What a helix-turn-helix regulator asks of a small binder

Begin with a phenylalanine. It sits near the end of a helix in the target, a helix-turn-helix transcriptional regulator from Bradyrhizobium, and it offers an aromatic face to any partner. Such regulators typically bind DNA. What should a small protein place against that face, and against its surroundings?

The target's sequence: MSAVAAAHLNAALDHVAARFWDPKLSVAAVAREVGISPRYLQRLLVTTGPSFTARVTELRLQRALTLLTGPCDNKRTISDIALEAGFTDISHFNRLFRSRFGDTPRGVRGPG

The starting binder, 81 residues long: MSKAQVQDLSVILFWKVQKYSKLSKEQRIRIYYLSQKIIEKLEGNEEKYERIRELIERMIEEPKEDFEAFLKEIEKVLSEN

This is the structural model for those sequences.
Amino acid sequence: MSAVAAAHLNAALDHVAARFWDPKLSVAAVAREVGISPRYLQRLLVTTGPSFTARVTELRLQRALTLLTGPCDNKRTISDIALEAGFTDISHFNRLFRSRFGDTPRGVRGPG
Amino acid sequence: MSKAQVQDLSVILFWKVQKYSKLSKEQRIRIYYLSQKIIEKLEGNEEKYERIRELIERMIEEPKEDFEAFLKEIEKVLSEN
């Protein structure tokens, strides 16, 4: 991979890391911030790993797990945590979470 | 390298290992802990970052007979100072 391509990829990854919690984050928005086309950005991503959507979803799931298992006040619902991580569809979040971690968000957090 | 590059490496690790074999619950937990160690240990450590990245790349090209051996190689690099 060329030095220019690596620089574009790293800039895109910086934007994703900063904003994956935003449910409106899109490959088009990230590409615009980097100054490249969305098609080119998607190509950079899939040649180095999973798609844009798969990367964002995994970061959101990792964030959700951190929020569920870390110190937090007991007033946050599972739905609040999912929204904070960047999910807008709670049923979809529950299915993705269980598929990724082998247990439900309530099961991971424990009785509370 | 940046925190974002290290985070992405943890994403790539999971993505690649799920292609290698169907993961047990214990293996999913272990990969989560490895992902956290990657984020913790590799920021600012370009040498270890490249070593881990190369190990993950080799997993795609040359799948190991024993998936546990691959995880142990990654754990070994993460445990070095």

That phenylalanine is F101. Near it lie two charged target residues, R100 and D103; farther along are R55 and E58, the greasy L13, L59 and L65, and a loop with G49 and P50. The binder lays two helices here. On helix 1, D8 pairs with R55, V11 covers L59, F14 meets R100 and W15 covers the loop. On helix 2, Y32 rests on L65 and F101. Structures and outcomes alike are computed; nothing here has been measured, and real binding is unknown.

How would V11I and W15Y together alter the interaction between binder and target? Both residues are on helix 1: V11 touches target R55, E58 and L59, while W15 covers G49 and P50. The interaction is predicted to be diminished, so the starting binder remains the working design. I11 keeps all its neighbors, but Y15 reaches only P50. The smaller ring probably covers less of the loop, though the pair can't be separated.

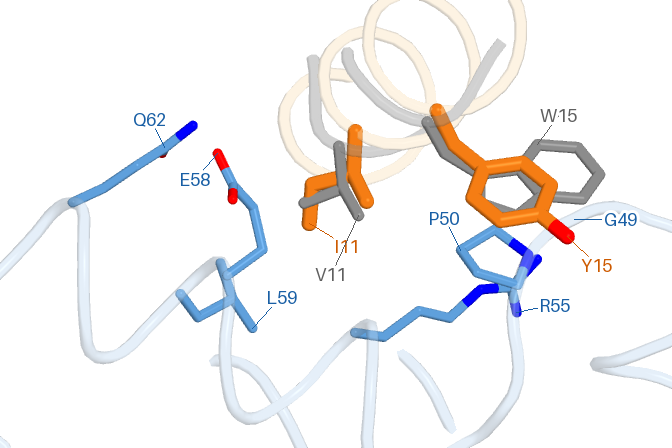
The V11I and W15Y mutations near target G49, P50, R55, E58 and L59, with old side chains gray, new ones orange and target residues blue. Only one of the repeated predictions is pictured each time, with dashes for its possible hydrogen bonds; only those that persist from model to model count as bonds in the text.

Does a variant with Q7L and Y32W still hold onto the target as well as before? Q7, on helix 1, only grazes target A17 and L59; Y32, on helix 2, meets L65 and F101. Yes, and even better, by prediction, so this pair enters the working design. L7 now rests firmly on A17 and L59, W32 adds Q62 and T66 to its contacts, and S10 gains a hydrogen bond to Q62. More nonpolar surface is a likely reason, shared between the two.

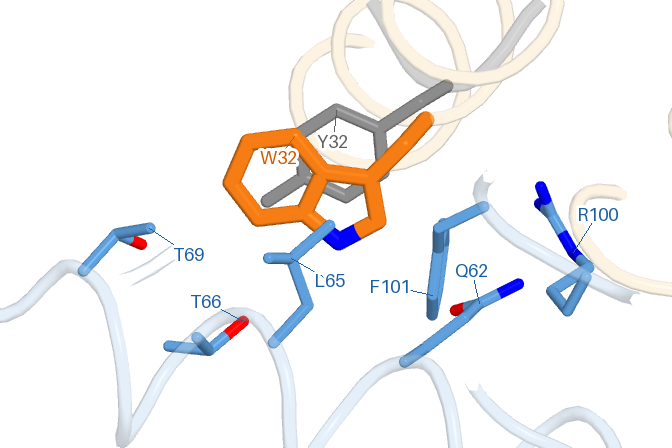
The Y32W mutation beside target Q62, L65, T66 and F101.

Is the next variant, D8T with F14Y, likely to gain or lose affinity for the target? D8 touches L13 and forms a salt bridge with target R55; F14 lies against E58 and R100. It is likely to lose a great deal of predicted affinity, and the working design stands. The model can't settle on a placement for this binder, so there are no new contacts to read. Threonine has no charge to offer R55, which may matter, but two things changed at once.

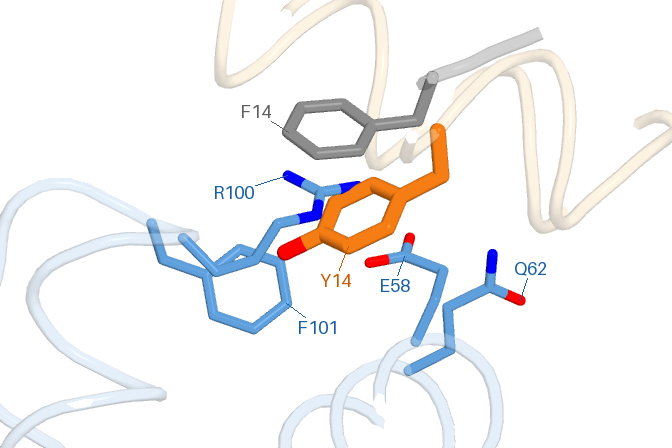
The F14Y mutation laid onto the earlier design's pose, near target E58 and R100.

Now a single mutation, V11M. Is the variant a stronger binder? V11 sits among R55, E58 and L59 of the target. No, it's predicted to be a much weaker one, and the working design is kept. The modelled complex has no dependable arrangement. Methionine is nonpolar too, so greasiness alone isn't enough here; its longer side chain may simply fit poorly.

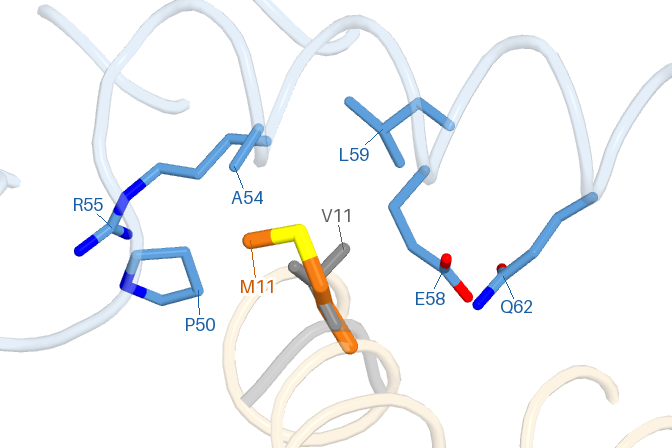
The V11M mutation near target R55, E58 and L59.

Suppose W15I and K25L were introduced into the binder. What would happen? W15 covers G49 and P50, and K25, on helix 2, touches G102 and D103 and forms a salt bridge with D103. Binding would probably weaken, and by a wide margin in the prediction; neither mutation is carried forward. Again the model finds no trustworthy placement. Isoleucine lacks an aromatic ring and leucine lacks a charge for D103, so either loss could contribute.

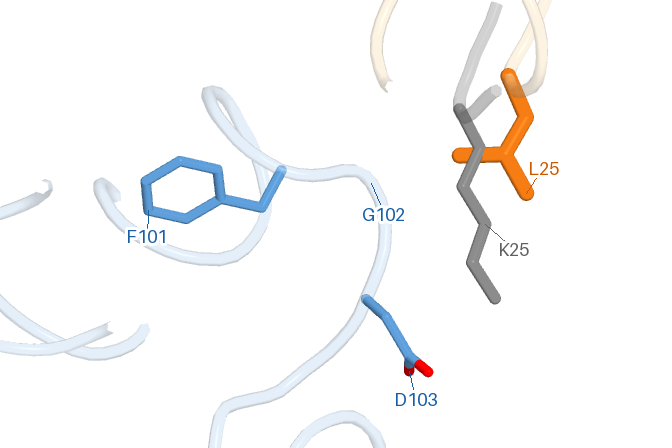
The K25L mutation near target F101, G102 and D103.

Does F14Y, now on its own, improve the affinity of this binder for the target? F14 still lies against E58 and R100. Yes, predicted affinity improves, and Y14 joins the working design. The contacts are the same two residues, so they don't explain the gain; tyrosine's hydroxyl may suit these polar neighbors better. Look back, too: the same mutation came with D8T earlier, on the same background, and fared badly. That points suspicion at the loss of D8.

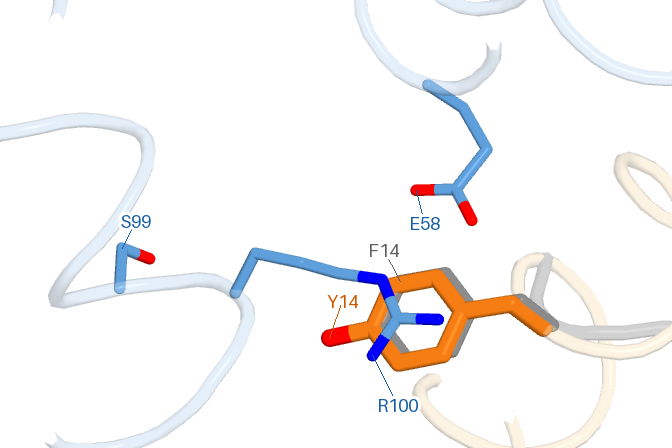
The F14Y mutation beside target E58 and R100.

How do Q5E and V11K alter the interaction? Q5, near the start of helix 1, just brushes target N10, while V11 keeps its place by R55, E58 and L59. The interaction is predicted to be greatly diminished, and the working design is unchanged. No firm pose emerges. A lysine at 11 brings a positive charge close to R55 and beside greasy L59, a plausible problem, although Q5E can't be cleared.

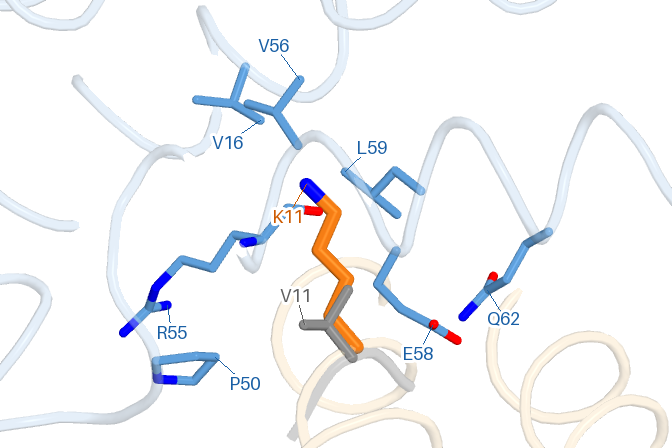
The V11K mutation laid onto the earlier design's pose, near target R55, E58 and L59.

Can mutations away from the interface matter? Take V17A on helix 1 and E62R in a loop, neither position in steady contact with the target. Does the variant hold on as well as before? Yes, and better, according to the prediction, so both are adopted. Yet A17 and R62 of the binder still touch nothing on the target. The contacts offer no explanation, and the gain can't be assigned to either one.

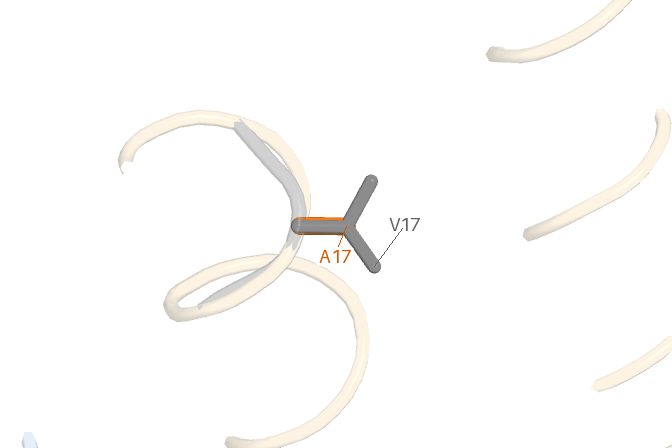
The V17A mutation on the binder's first helix, with no target residue close enough to draw.

Is A4W likely to gain or lose affinity? A4, on helix 1, is a small residue resting on target L13 and D14. Likely neither: predicted affinity holds about steady, and A4 stays in the working design. W4 adds N10 to its contacts, and Q36 picks up a hydrogen bond to Q62. The extra contact seems to buy little, perhaps because this edge already does its job with a small side chain.

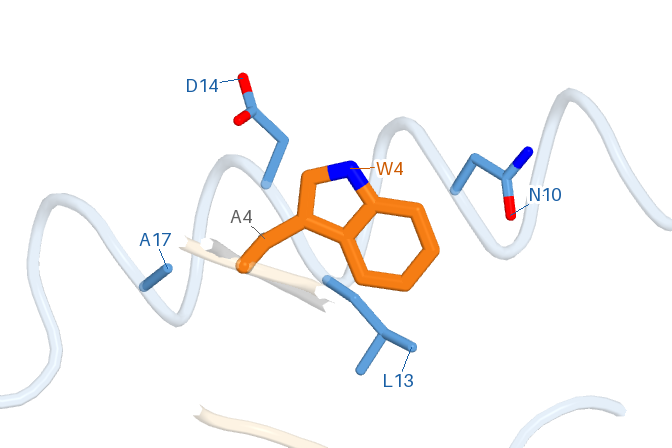
The A4W mutation beside target N10, L13 and D14.

Is the binder stronger with Y14R and K25M? Y14 touches E58 and R100; K25 holds D103 by a salt bridge and also touches G102. No, it's predicted to be far weaker, and the working design remains. R14 forms a salt bridge with E58 but loses R100, while M25 has no steady target contact. Contacts from L7 to A17, S10 to Q62 and R28 to the backbone of S99 go as well. One new ion pair apparently doesn't repay all this.

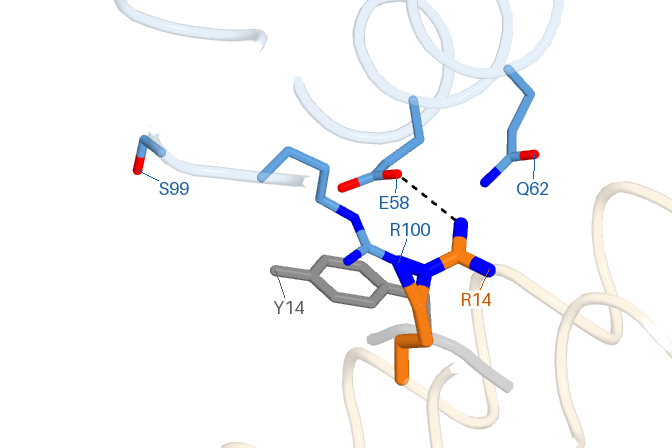
The Y14R mutation near target E58 and R100.

Suppose Y14H and K25D went in instead. The old residues make the same contacts as in the previous round. What would happen to binding? It would probably weaken, again severely by prediction, and neither mutation is kept. H14 still meets E58 and R100 and even hydrogen-bonds to R100, and Q5 gains a hydrogen bond to N10. But D25 loses its target contacts, and R28 loses hydrogen bonds to S99 and R100. A negative charge near D103 is likely unwelcome, though both mutations share the result.

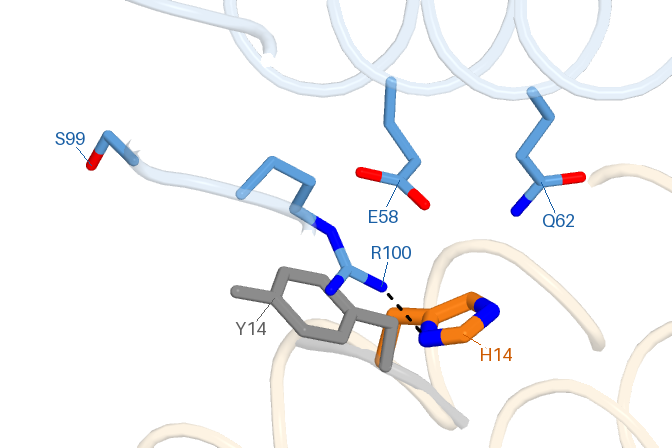
The Y14H mutation beside target E58 and R100.

Do W15F and L34I improve affinity? W15 covers G49 and P50; L34, on helix 2, has no steady target contact. No, predicted affinity is about steady, so the working design isn't altered. F15 still covers both loop residues, and I34 remains out of contact. An aromatic ring without a polar group seems sufficient at 15.

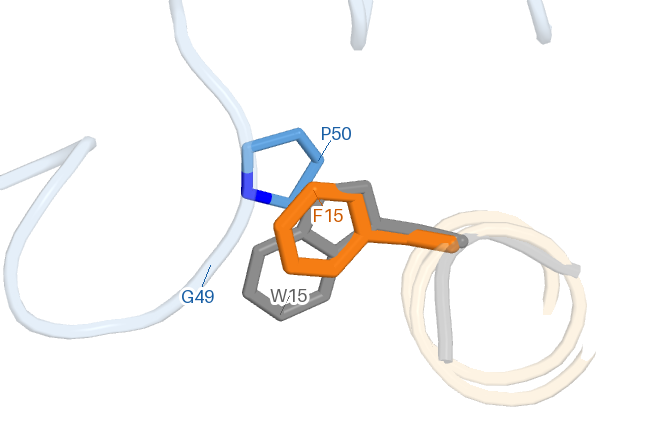
The W15F mutation over target G49 and P50.

How do A4Y and V11T alter the interaction? A4 rests on L13 and D14, V11 on R55, E58 and L59. It is greatly diminished in the prediction, and the working design holds its place. The pose is too uncertain to interpret. Threonine is close to valine in size but carries a hydroxyl, so polarity beside L59 may be the trouble; A4Y may also contribute.

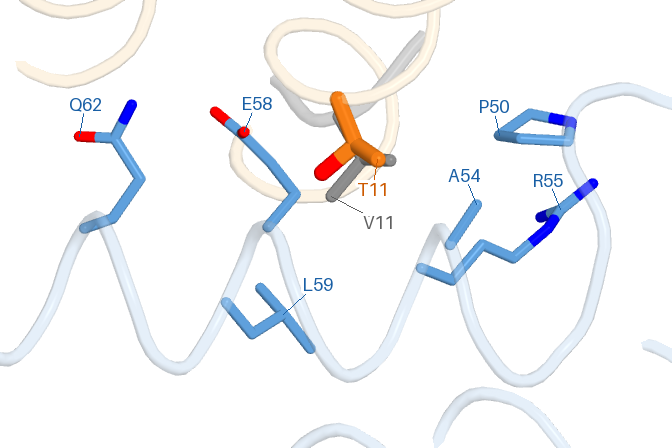
The V11T mutation near target R55, E58 and L59.

With W15V alone, does the binder hold on as well? W15 still spans G49 and P50. No, it holds on far less well by prediction, and W15 is retained. V15 reaches only P50. Elsewhere R28 loses a hydrogen bond to the backbone of R100, and W32 loses both its hydrogen bond to the backbone of Q62 and its contact with T66. A small, ringless side chain probably leaves the loop poorly covered.

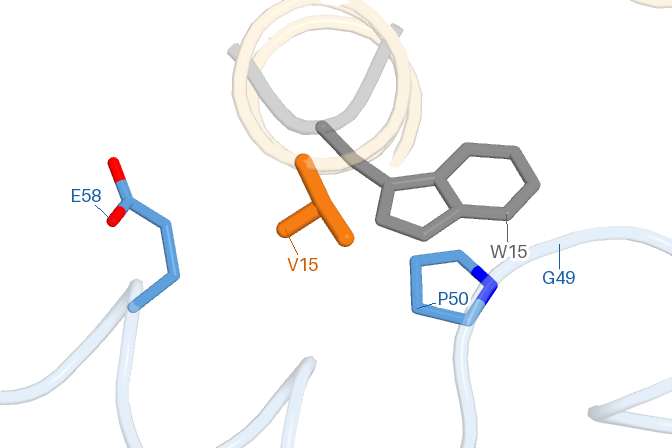
The W15V mutation near target G49 and P50.

Would I12K and Y14R gain or lose affinity? I12, on helix 1, only skims T48 and P50, and Y14 meets E58 and R100. They would likely lose much of it, as computed, and the working design carries on. K12 hydrogen-bonds to the backbone of T48; R14 bonds with E58 and Q62. Yet R14 gives up R100, K25 loses G102, and R28 loses hydrogen bonds with R100. Like charges at R14 and R100 may repel, but the mutations remain entangled.

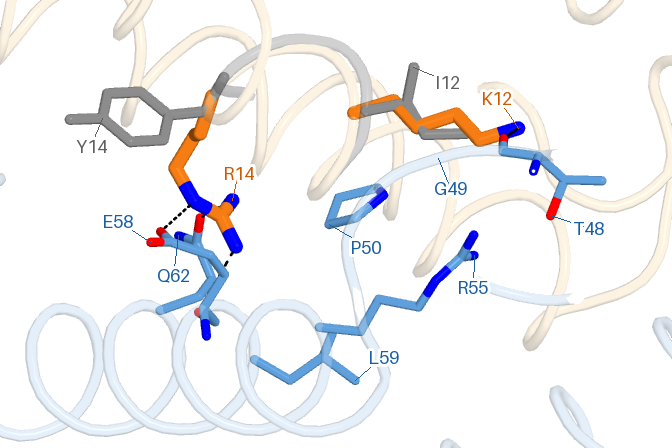
The Y14R and I12K mutations near target T48, E58 and Q62.

Is Q5S a stronger binder? Q5 barely reaches N10. No, it is predicted to bind about as well, and Q5 stays. S5 has no steady contact, while Q36 gains a hydrogen bond to Q62. Little was resting on this side chain, so little seems lost.

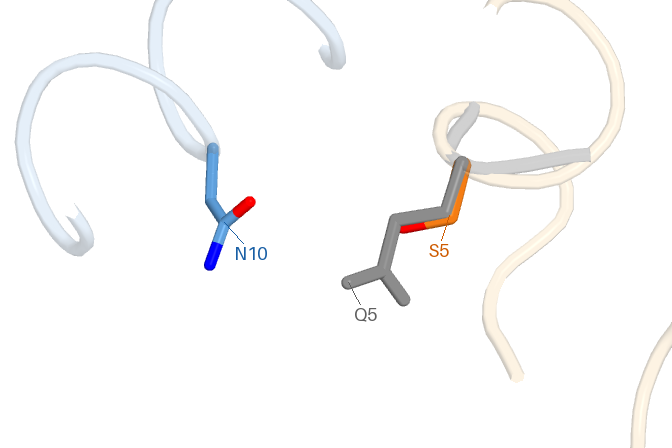
The Q5S mutation near target N10.

Suppose L7V joined Y14H. What then? L7 covers A17 and L59; Y14 meets E58 and R100. Binding would probably weaken, by a large predicted margin, and both mutations are set aside. H14 keeps its neighbors and hydrogen-bonds to R100, and S2 and Q5 gain hydrogen bonds to D14 and N10. But V7 only grazes L59, S10 loses Q62, and K25 no longer lies against G102 and D103. The shorter valine may leave A17 uncovered.

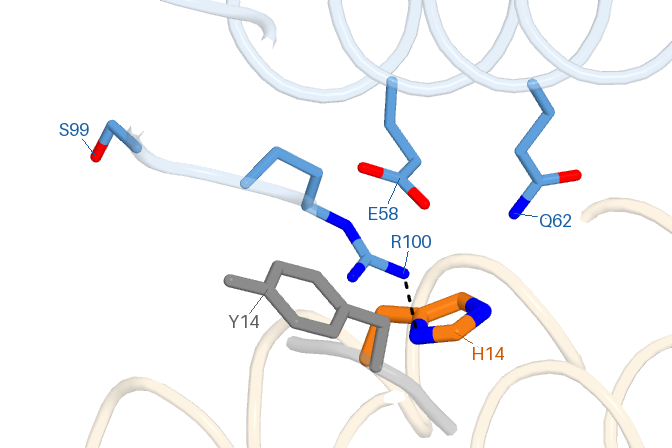
The Y14H mutation beside target E58 and R100.

Do A4I and V11L improve affinity? A4 rests on L13 and D14, V11 on R55, E58 and L59. No, predicted affinity drops sharply, and the working design is untouched. I4 adds A17, but L11 loses L59, L7 loses A17, S10 loses Q62 and Y14 loses E58. Leucine's different shape may disturb this tight patch, though A4I shares the blame.

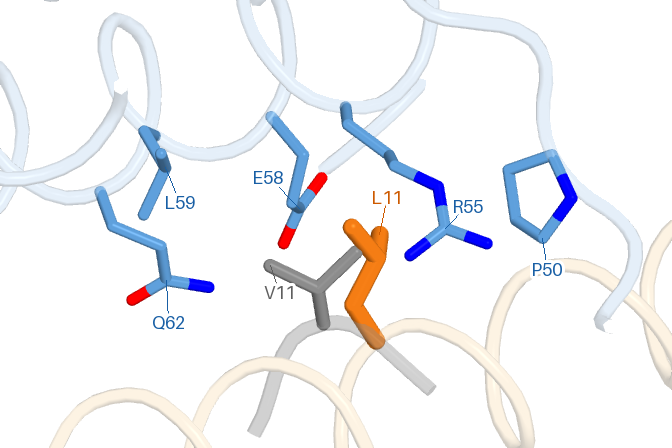
The V11L mutation near target R55, E58 and L59.

So the overall best is the working design as it now stands, with Q7L, F14Y, V17A, Y32W and E62R. It is predicted to bind far better than the starting binder: MSKAQVLDLSVILYWKAQKYSKLSKEQRIRIWYLSQKIIEKLEGNEEKYERIRELIERMIERPKEDFEAFLKEIEKVLSEN

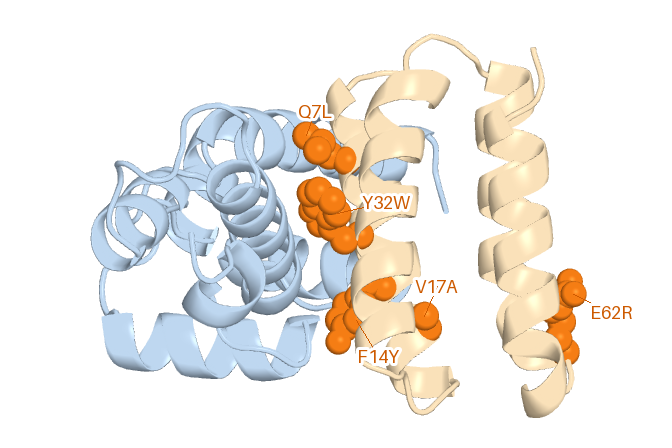
The whole final complex, target pale blue and binder pale orange, with the side chains changed from the start as orange spheres.

What does this target want, then? The predictions favor a compact, nonpolar valine at 11, facing R55, E58 and L59; every replacement tried fares worse, though only methionine was tested alone. At 15 they favor a tryptophan or phenylalanine over G49 and P50, and warn against small aliphatics. At 14, tyrosine suits E58 and R100; arginine and histidine appear only in poor pairs. Leucine at 7 and tryptophan at 32 arrive together, covering A17, L59, L65 and F101. Keep an acid at 8 for R55 and a lysine at 25 for D103: losing either accompanies a steep predicted decline, though always with a partner mutation. Positions 4 and 5 look more forgiving, since A4W and Q5S change little. Above all, avoid counting new hydrogen bonds as progress when they cost the greasy and charged contacts around them.